The target was a thioredoxin domain-containing protein from Dothideomycetes.

Target sequence: MLRPTISLFRVLGKPIPTTSTHRAFSLFPSSARSHQNRIFDPVRQPNDLHTLTLLNAADNRTLITFWTASWCQTCQTIKPLIRKLIEEEKVGEQEGGLGFVEVLMDSTLLEDLPIRYRISSMPTLLAFSRQEAQFDTRLTRPEEMRNKDFLREWLVKEAQRGGRKGGGGGSMFGAKDDPEEKK

Starting minibinder: DPRRTARAEINLIMAKSFLRDFLEHNDVTEEQAEEMRDRAVEILVEALRRRFTPGKMIRDMREAFLEILQ

The two are predicted to dock like this:
């Protein structure tokens, strides 16, 4: 091993060659795994959605909710498109990752969930970031949801709310490290 | 009573969405579409009075619309 090379660096201007040591720190795709997209089983009751918002908030991952019913033919057209973008094309994984879940509006156990989240039509796409519904960017127009380029761009923008750099609240972590806040 | 209000609001959302979805995916005349709208209102009112689930209401609407389509 094991030379005490640290004691040598009082020598001015000559850095230790670090090129051989730090490749191990970033070679493995562990960070790519933390941003993996996930598909969840459908929401049939309010607690299902609450659990998923907590789970995805813990990973700082945006949760995409797709509000559907079994009889909705428009929903059946859009569903495979959005699943392909998320599962196969991995849209959002470079930004912060996406969770995806259907909410079954024809479930007998759903209670007032659609009313709570201001769902007025079907299909609806509504994102959650850190447990908060993102009403300003919800999609309610099927023509937008059928447009693959539009939907891809929308998914990317929603994923950007999450991840380490896209986290909400901006500089909350930085504010805690600011020694001036002690005053 | 909050369950009753929520069910009523959900029935309305479902009825409007089902009607739109059905009209979009079936070839109907303007006369048929008007008849389907009238039947949807009737079935929605009955669902509210008899406290039908959204699922029951939609099944009734689908059956009525298919009859009109014939």
């Amino acid at each position: 091993m094991l030379r005490p090379t640290i004691s040598l660096f009082r020598v001015l201007g000559k850095p230790i060659p670090t090129t051989s040591t730090h490749r191990a720190f970033s070679l493995f795709p562990s960070s790519a795994r933390s941003h993996q997209n996930r598909i969840f089983d459908p929401v049939r009751q309010p607690n299902d959605l609450h659990t998923l918002t907590l789970l995805n908030a813990a990973d700082n991952r945006t949760l995409i909710t797709f509000w559907t019913a079994s009889w909705c033919q428009t929903c059946q057209t859009i569903k495979p498109l959005i699943r392909k973008l998320i599962e196969e094309e991995k849209v959002g994984e470079q930004e912060g990752g996406l969770g995806f879940v259907e909410v079954l509006m024809d479930s007998t156990l759903l209670e007032d969930l659609p009313i709570r989240y201001r769902i007025s039509s079907m299909p609806t796409l509504l994102a959650f970031s850190r447990q908060e519904a993102q009403f300003d960017t919800r999609l309610t127009r099927p023509e937008e949801m059928r447009n693959k380029d539009f939907l891809r761009e929308w998914l990317v923008k929603e994923a950007q709310r999450g991840g380490r750099k896209g986290g909400g609240g901006g500089s909350m972590f930085g504010a805690k490290d600011d020694p001036e806040e002690k005053k | 009573d909050p369950r009753r209000t929520a069910r009523a609001e959900i029935n309305l959302i479902m009825a409007k969405s089902f009607l739109r979805d059905f009209l979009e995916h079936n070839d109907v005349t303007e006369e048929q579409a008007e008849e389907m709208r009238d039947r949807a209102v009737e079935i929605l009112v009955e669902a509210l009075r008899r406290r039908f689930t959204p699922g029951k209401m939609i099944r009734d609407m689908r059956e009525a619309f298919l009859e009109i389509l014939q």

All the structures and binding effects described here were predicted by computer, and none was measured.

The first trial, D21N+E24H, was expected to reduce affinity sharply. In the binder's first helix, N21 kept the aspartate's hydrogen bonds to target Q73 and T74, but H24 gave up a salt bridge to target R146 and only grazed T74. Binder H25 gained hydrogen bonds to T74. Losing negative charge may have been the problem, though we cannot tell at which position.

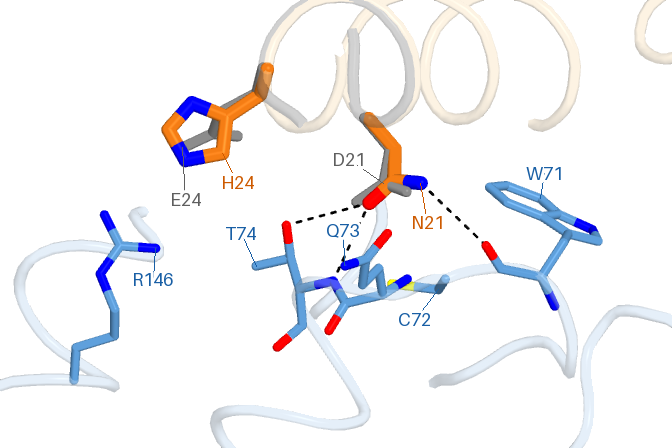
D21N+E24H near target Q73, T74 and R146, with old side chains in gray, new ones in orange and target residues in blue. In every panel, a dashed line is a polar contact in that particular model; the text follows the consensus of the predictions, so the two can differ.

Trial 2 applied H25N+I58V to the starting design and was expected to enhance affinity. In the first helix, N25 stayed against target Q73 and replaced the histidine's simple contact with T74 by a hydrogen bond. In the third helix, the smaller V58 still reached target W71. The new bond is a plausible cause, but neither change was tested alone. Both were carried forward.

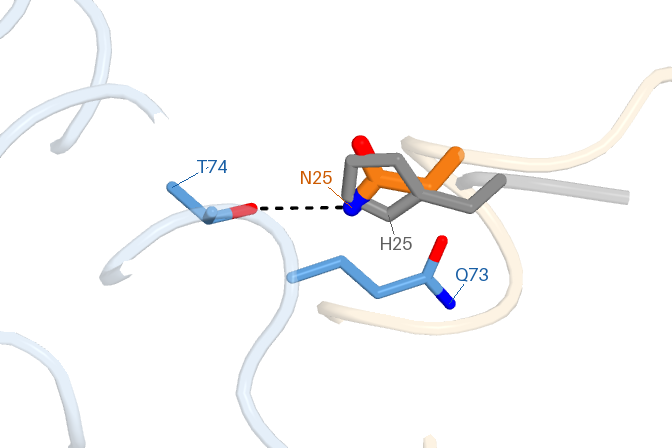
H25N beside target Q73 and T74.

With D21F, trial 3 was expected to reduce affinity greatly relative to the best design so far. The aspartate had rested against target C72 and Q73 and hydrogen-bonded to the backbone of Q73 and T74. The variant could not be placed reliably, so its contacts are unknown, but a bulky, nonpolar ring cannot supply those bonds.

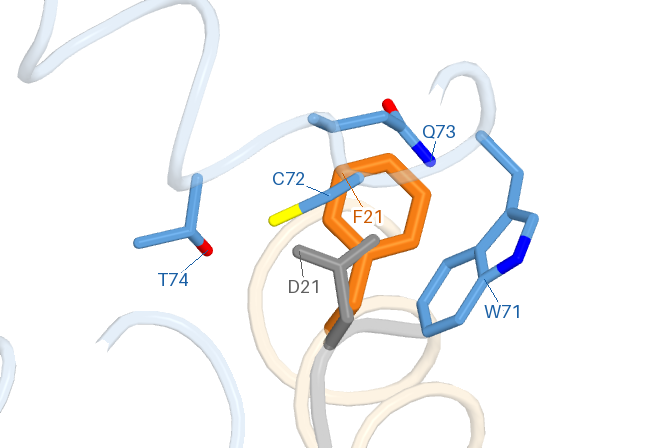
D21F laid onto the earlier design's pose, with target W71, C72, Q73 and T74.

Trial 4 combined E9F+N25L, and a large reduction in affinity was expected. F9, in the first helix, extended its reach from target I115 to P114 and I119, while L25 lost the hydrogen bond to target T74. Other contacts slipped too, including that of binder D21 with target C72. The added hydrophobic contact apparently did not compensate, although either change could have done the damage.

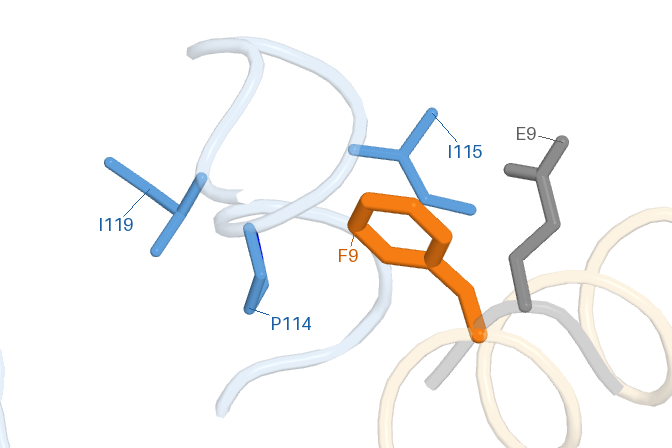
E9F with target P114, I115 and I119.

R20K, in trial 5, was expected to leave affinity about the same. The first-helix arginine had hydrogen-bonded to the backbone of target M122 and leaned on P142, whereas lysine merely brushed P142. That bond therefore seemed to contribute little. The change was not kept.

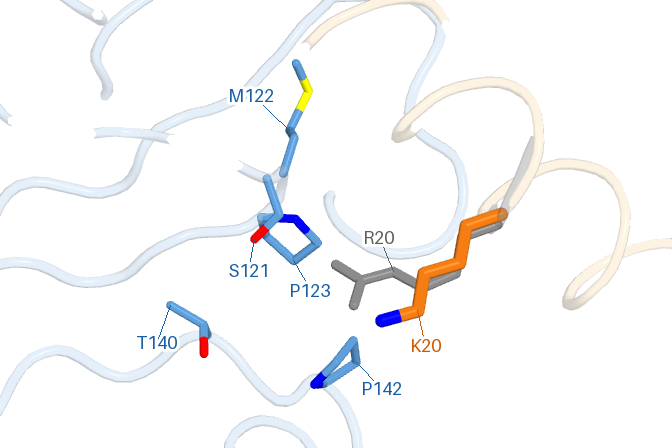
R20K near target M122 and P142.

Trial 6 tested N25T, which was expected to reduce affinity. Threonine still touched target Q73 but made no hydrogen bond to T74. Polarity alone was evidently insufficient, perhaps because asparagine's amide reaches farther than threonine's hydroxyl.

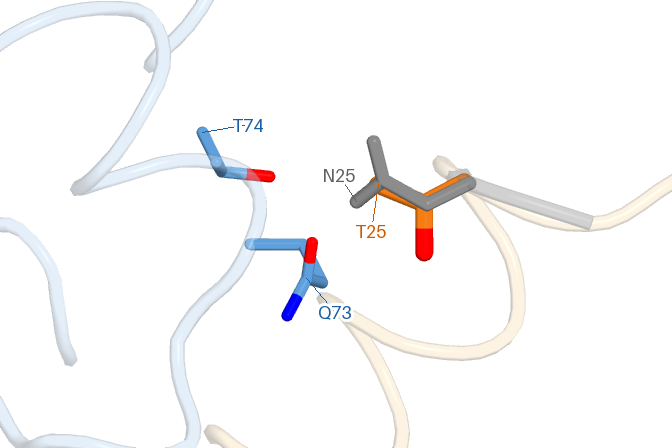
N25T beside target Q73 and T74.

Trial 7 introduced G55N, and this was expected to enhance affinity. The glycine, in the third helix, had made no lasting contact with the target. Asparagine settled against target D106 and hydrogen-bonded to its backbone, probably giving this helix an extra hold on a target loop. G55N joined H25N+I58V in the best design so far.

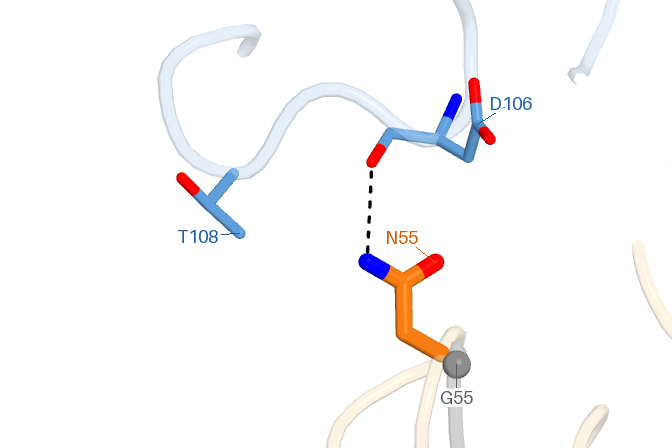
G55N with target D106 and T108.

For I13A+S17P, in trial 8, the expectation was a steep reduction in affinity. Alanine retained only a trace of the isoleucine's contact with target S120. Proline touched target S121 but lost the serine's hydrogen bond to the M122 backbone, and binder R20 lost its bond there as well. Proline may also have strained the first helix, but its effect cannot be separated from the lost packing at position 13.

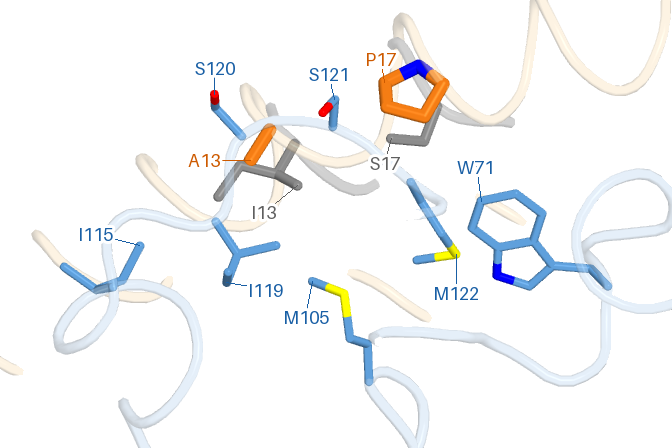
I13A+S17P near target I119, S120, S121 and M122.

Trial 9, A47S, brought no appreciable shift in expected affinity. Neither residue at this second-helix position engaged the target steadily, so the new hydroxyl had no obvious partner there. The alanine stayed.

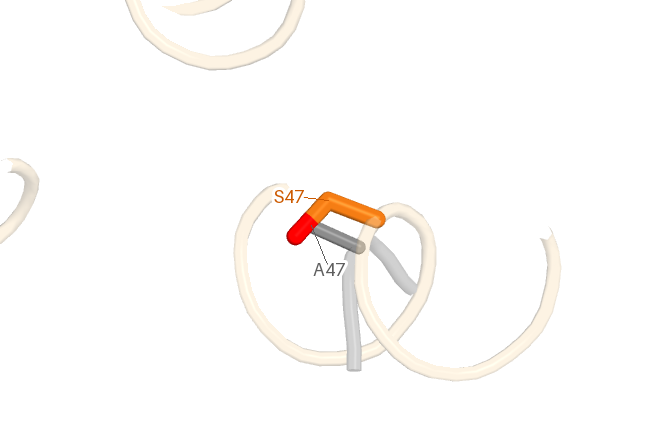
A47S, with no target residue close enough to draw.

In trial 10, A6I+E67R was expected to make little difference to affinity. Early in the first helix, I6 turned glancing contacts with target D112 and I115 into closer packing, while position 67 in the third helix remained out of contact. The contacts do not explain why the closer fit brought no gain, and both changes were dropped.

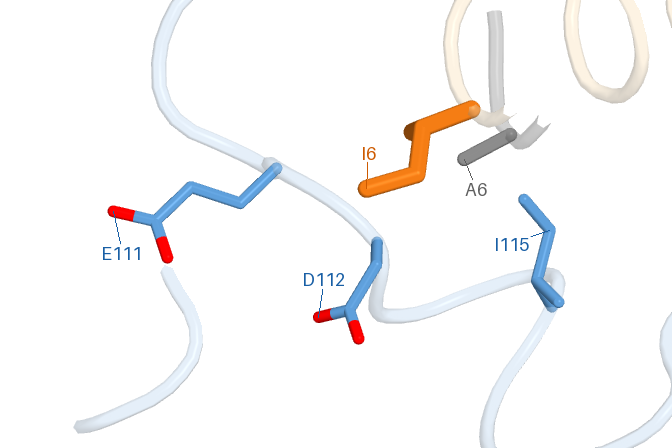
A6I beside target E111, D112 and I115.

Trial 11 paired M14F+R51G, and expected affinity held roughly level. In the first helix, F14 preserved the methionine's contacts with target W71, M105 and D106 and added M122, while binder S17 gained contact with W71. Position 51, in a binder loop, had no stable target partner before or after. Neither change was adopted.

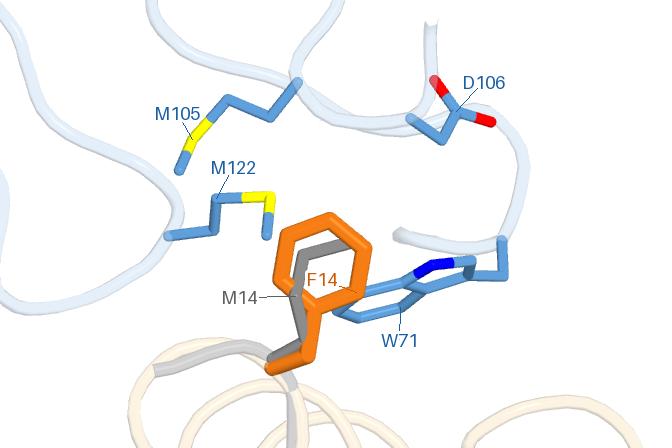
M14F among target W71, M105, D106 and M122.

A6I+M14F followed in trial 12 and was expected to leave affinity essentially unchanged. F14 again reached target M122, and I6 this time lay against target D112 alone. Enlarging both hydrophobic side chains added contact without evident benefit, so the best design so far stood.

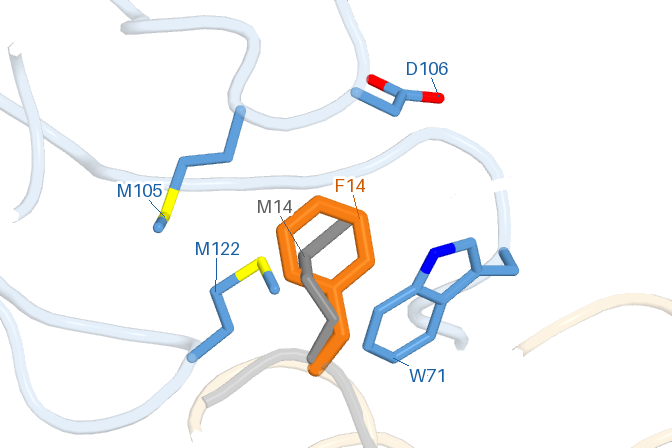
M14F with target W71, M105, D106 and M122 around it.

Trial 13, E9Q+R20A, was expected neither to enhance nor to reduce affinity noticeably. Q9 touched target I115 just as glutamate had, suggesting that the charge was unimportant. A20 lost the arginine's contacts with target M122 and P142 altogether, which agreed with R20K in making that side chain look dispensable. The pair was set aside.

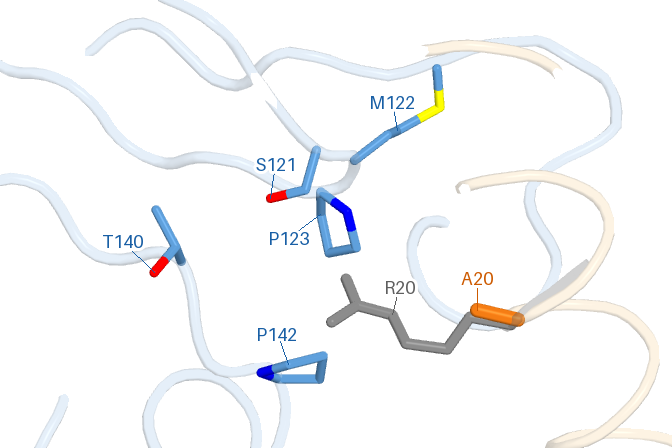
R20A near target M122 and P142.

After D1N+A47S, in trial 14, expected affinity was much as before. Neither the binder's N-terminal residue nor position 47 held a persistent target contact in either form, which probably explains the indifference. These changes were not retained.

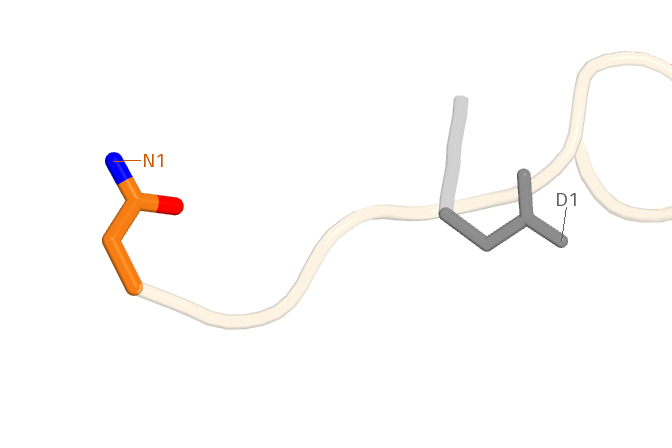
D1N, with the old binder laid onto the new pose and no target residue near enough to draw.

Trial 15 tested M14F alone, and affinity was expected to stay about the same. The ring once more added target M122 to the methionine's contacts, and binder S17 met target W71. With no accompanying change to mask an effect, the two hydrophobic side chains appeared interchangeable. Methionine remained.

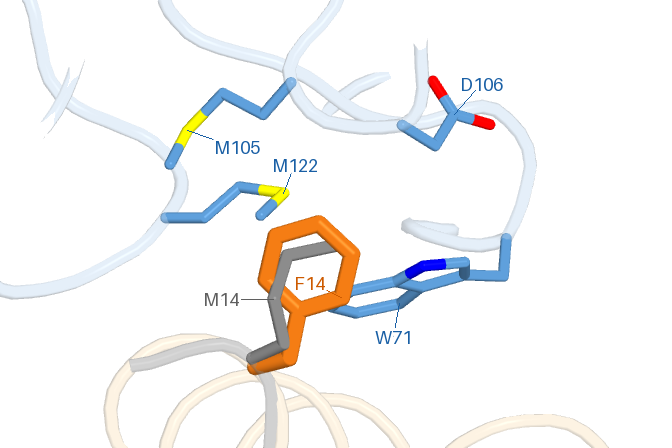
M14F and the neighboring target residues W71, M105, D106 and M122.

N25D, in trial 16, was expected to reduce affinity severely. Although similar in shape to asparagine, aspartate lost the hydrogen bond to target T74 and scarcely reached Q73. The effects spread: the early part of the first helix gained contacts, but binder D21 lost its packing against target C72 and Q73, and binder N55 lost its bond to target D106. Aspartate lacks the amide's hydrogen-bond donor, and another negative charge near binder D21 and E24 may have shifted the fit.

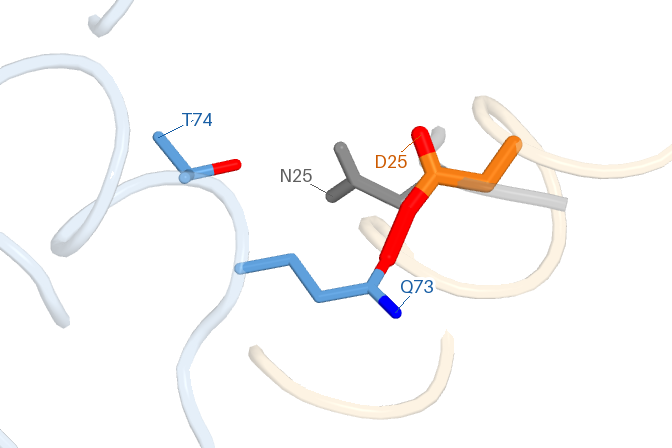
N25D beside target Q73 and T74.

Trial 17 made the change M14Q, with a reduction in affinity expected. Glutamine touched target W71 and M122 and gained a hydrogen bond to the M105 backbone, but lost the methionine's packing against M105 and D106. Since phenylalanine was tolerated, this site probably prefers a nonpolar side chain, and the new bond may not have repaid the cost of stripping water from an amide.

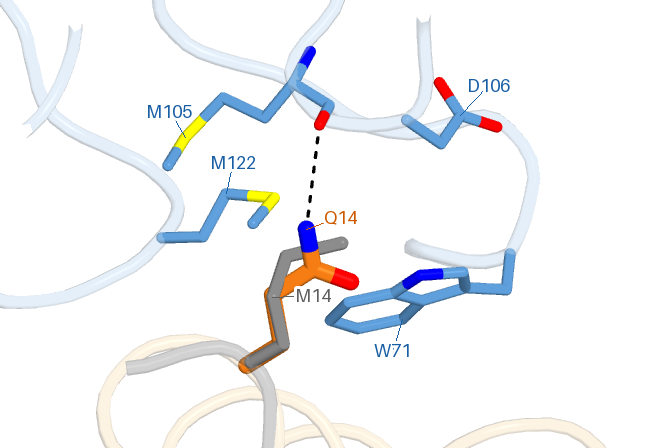
M14Q among target W71, M105, D106 and M122.

The best design overall carried H25N+G55N+I58V, which together were expected to enhance affinity greatly over the start, and its interface was predicted with confidence.

Final sequence: DPRRTARAEINLIMAKSFLRDFLENNDVTEEQAEEMRDRAVEILVEALRRRFTPNKMVRDMREAFLEILQ

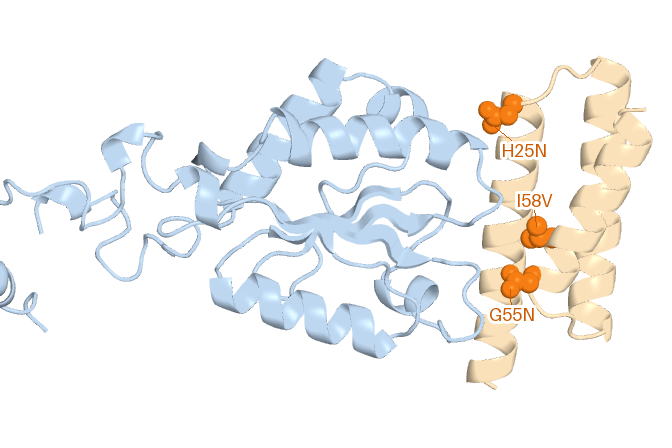
The whole final complex, with the target in pale blue, the binder in pale orange and side chains that differ from the start as orange spheres.

So what does this target want from a binder? The predictions favor an interface carried mainly by the first helix, with precisely placed polar groups facing target C72, Q73 and T74. That means aspartate at binder position 21, bonding to the target backbone, and a neutral asparagine at 25, bonding to T74. They also favor a sizable hydrophobic residue at 14, either methionine or phenylalanine, against target W71 and M105. From the third helix, they favor asparagine at 55 to engage the backbone of target D106, while binder V58 joins the first helix's F18 against target W71.

Binder I13 against target S120, binder S17 bonding to target M122, and binder E24 pairing with target R146 also look worth preserving, though each was changed only as part of a pair. The predictions argue against phenylalanine at 21, threonine or aspartate at 25 and glutamine at 14, and less certainly against asparagine at 21, leucine at 25 and proline at 17. Position 20 was forgiving, while extra bulk at 6 and changes away from the interface brought no predicted gain.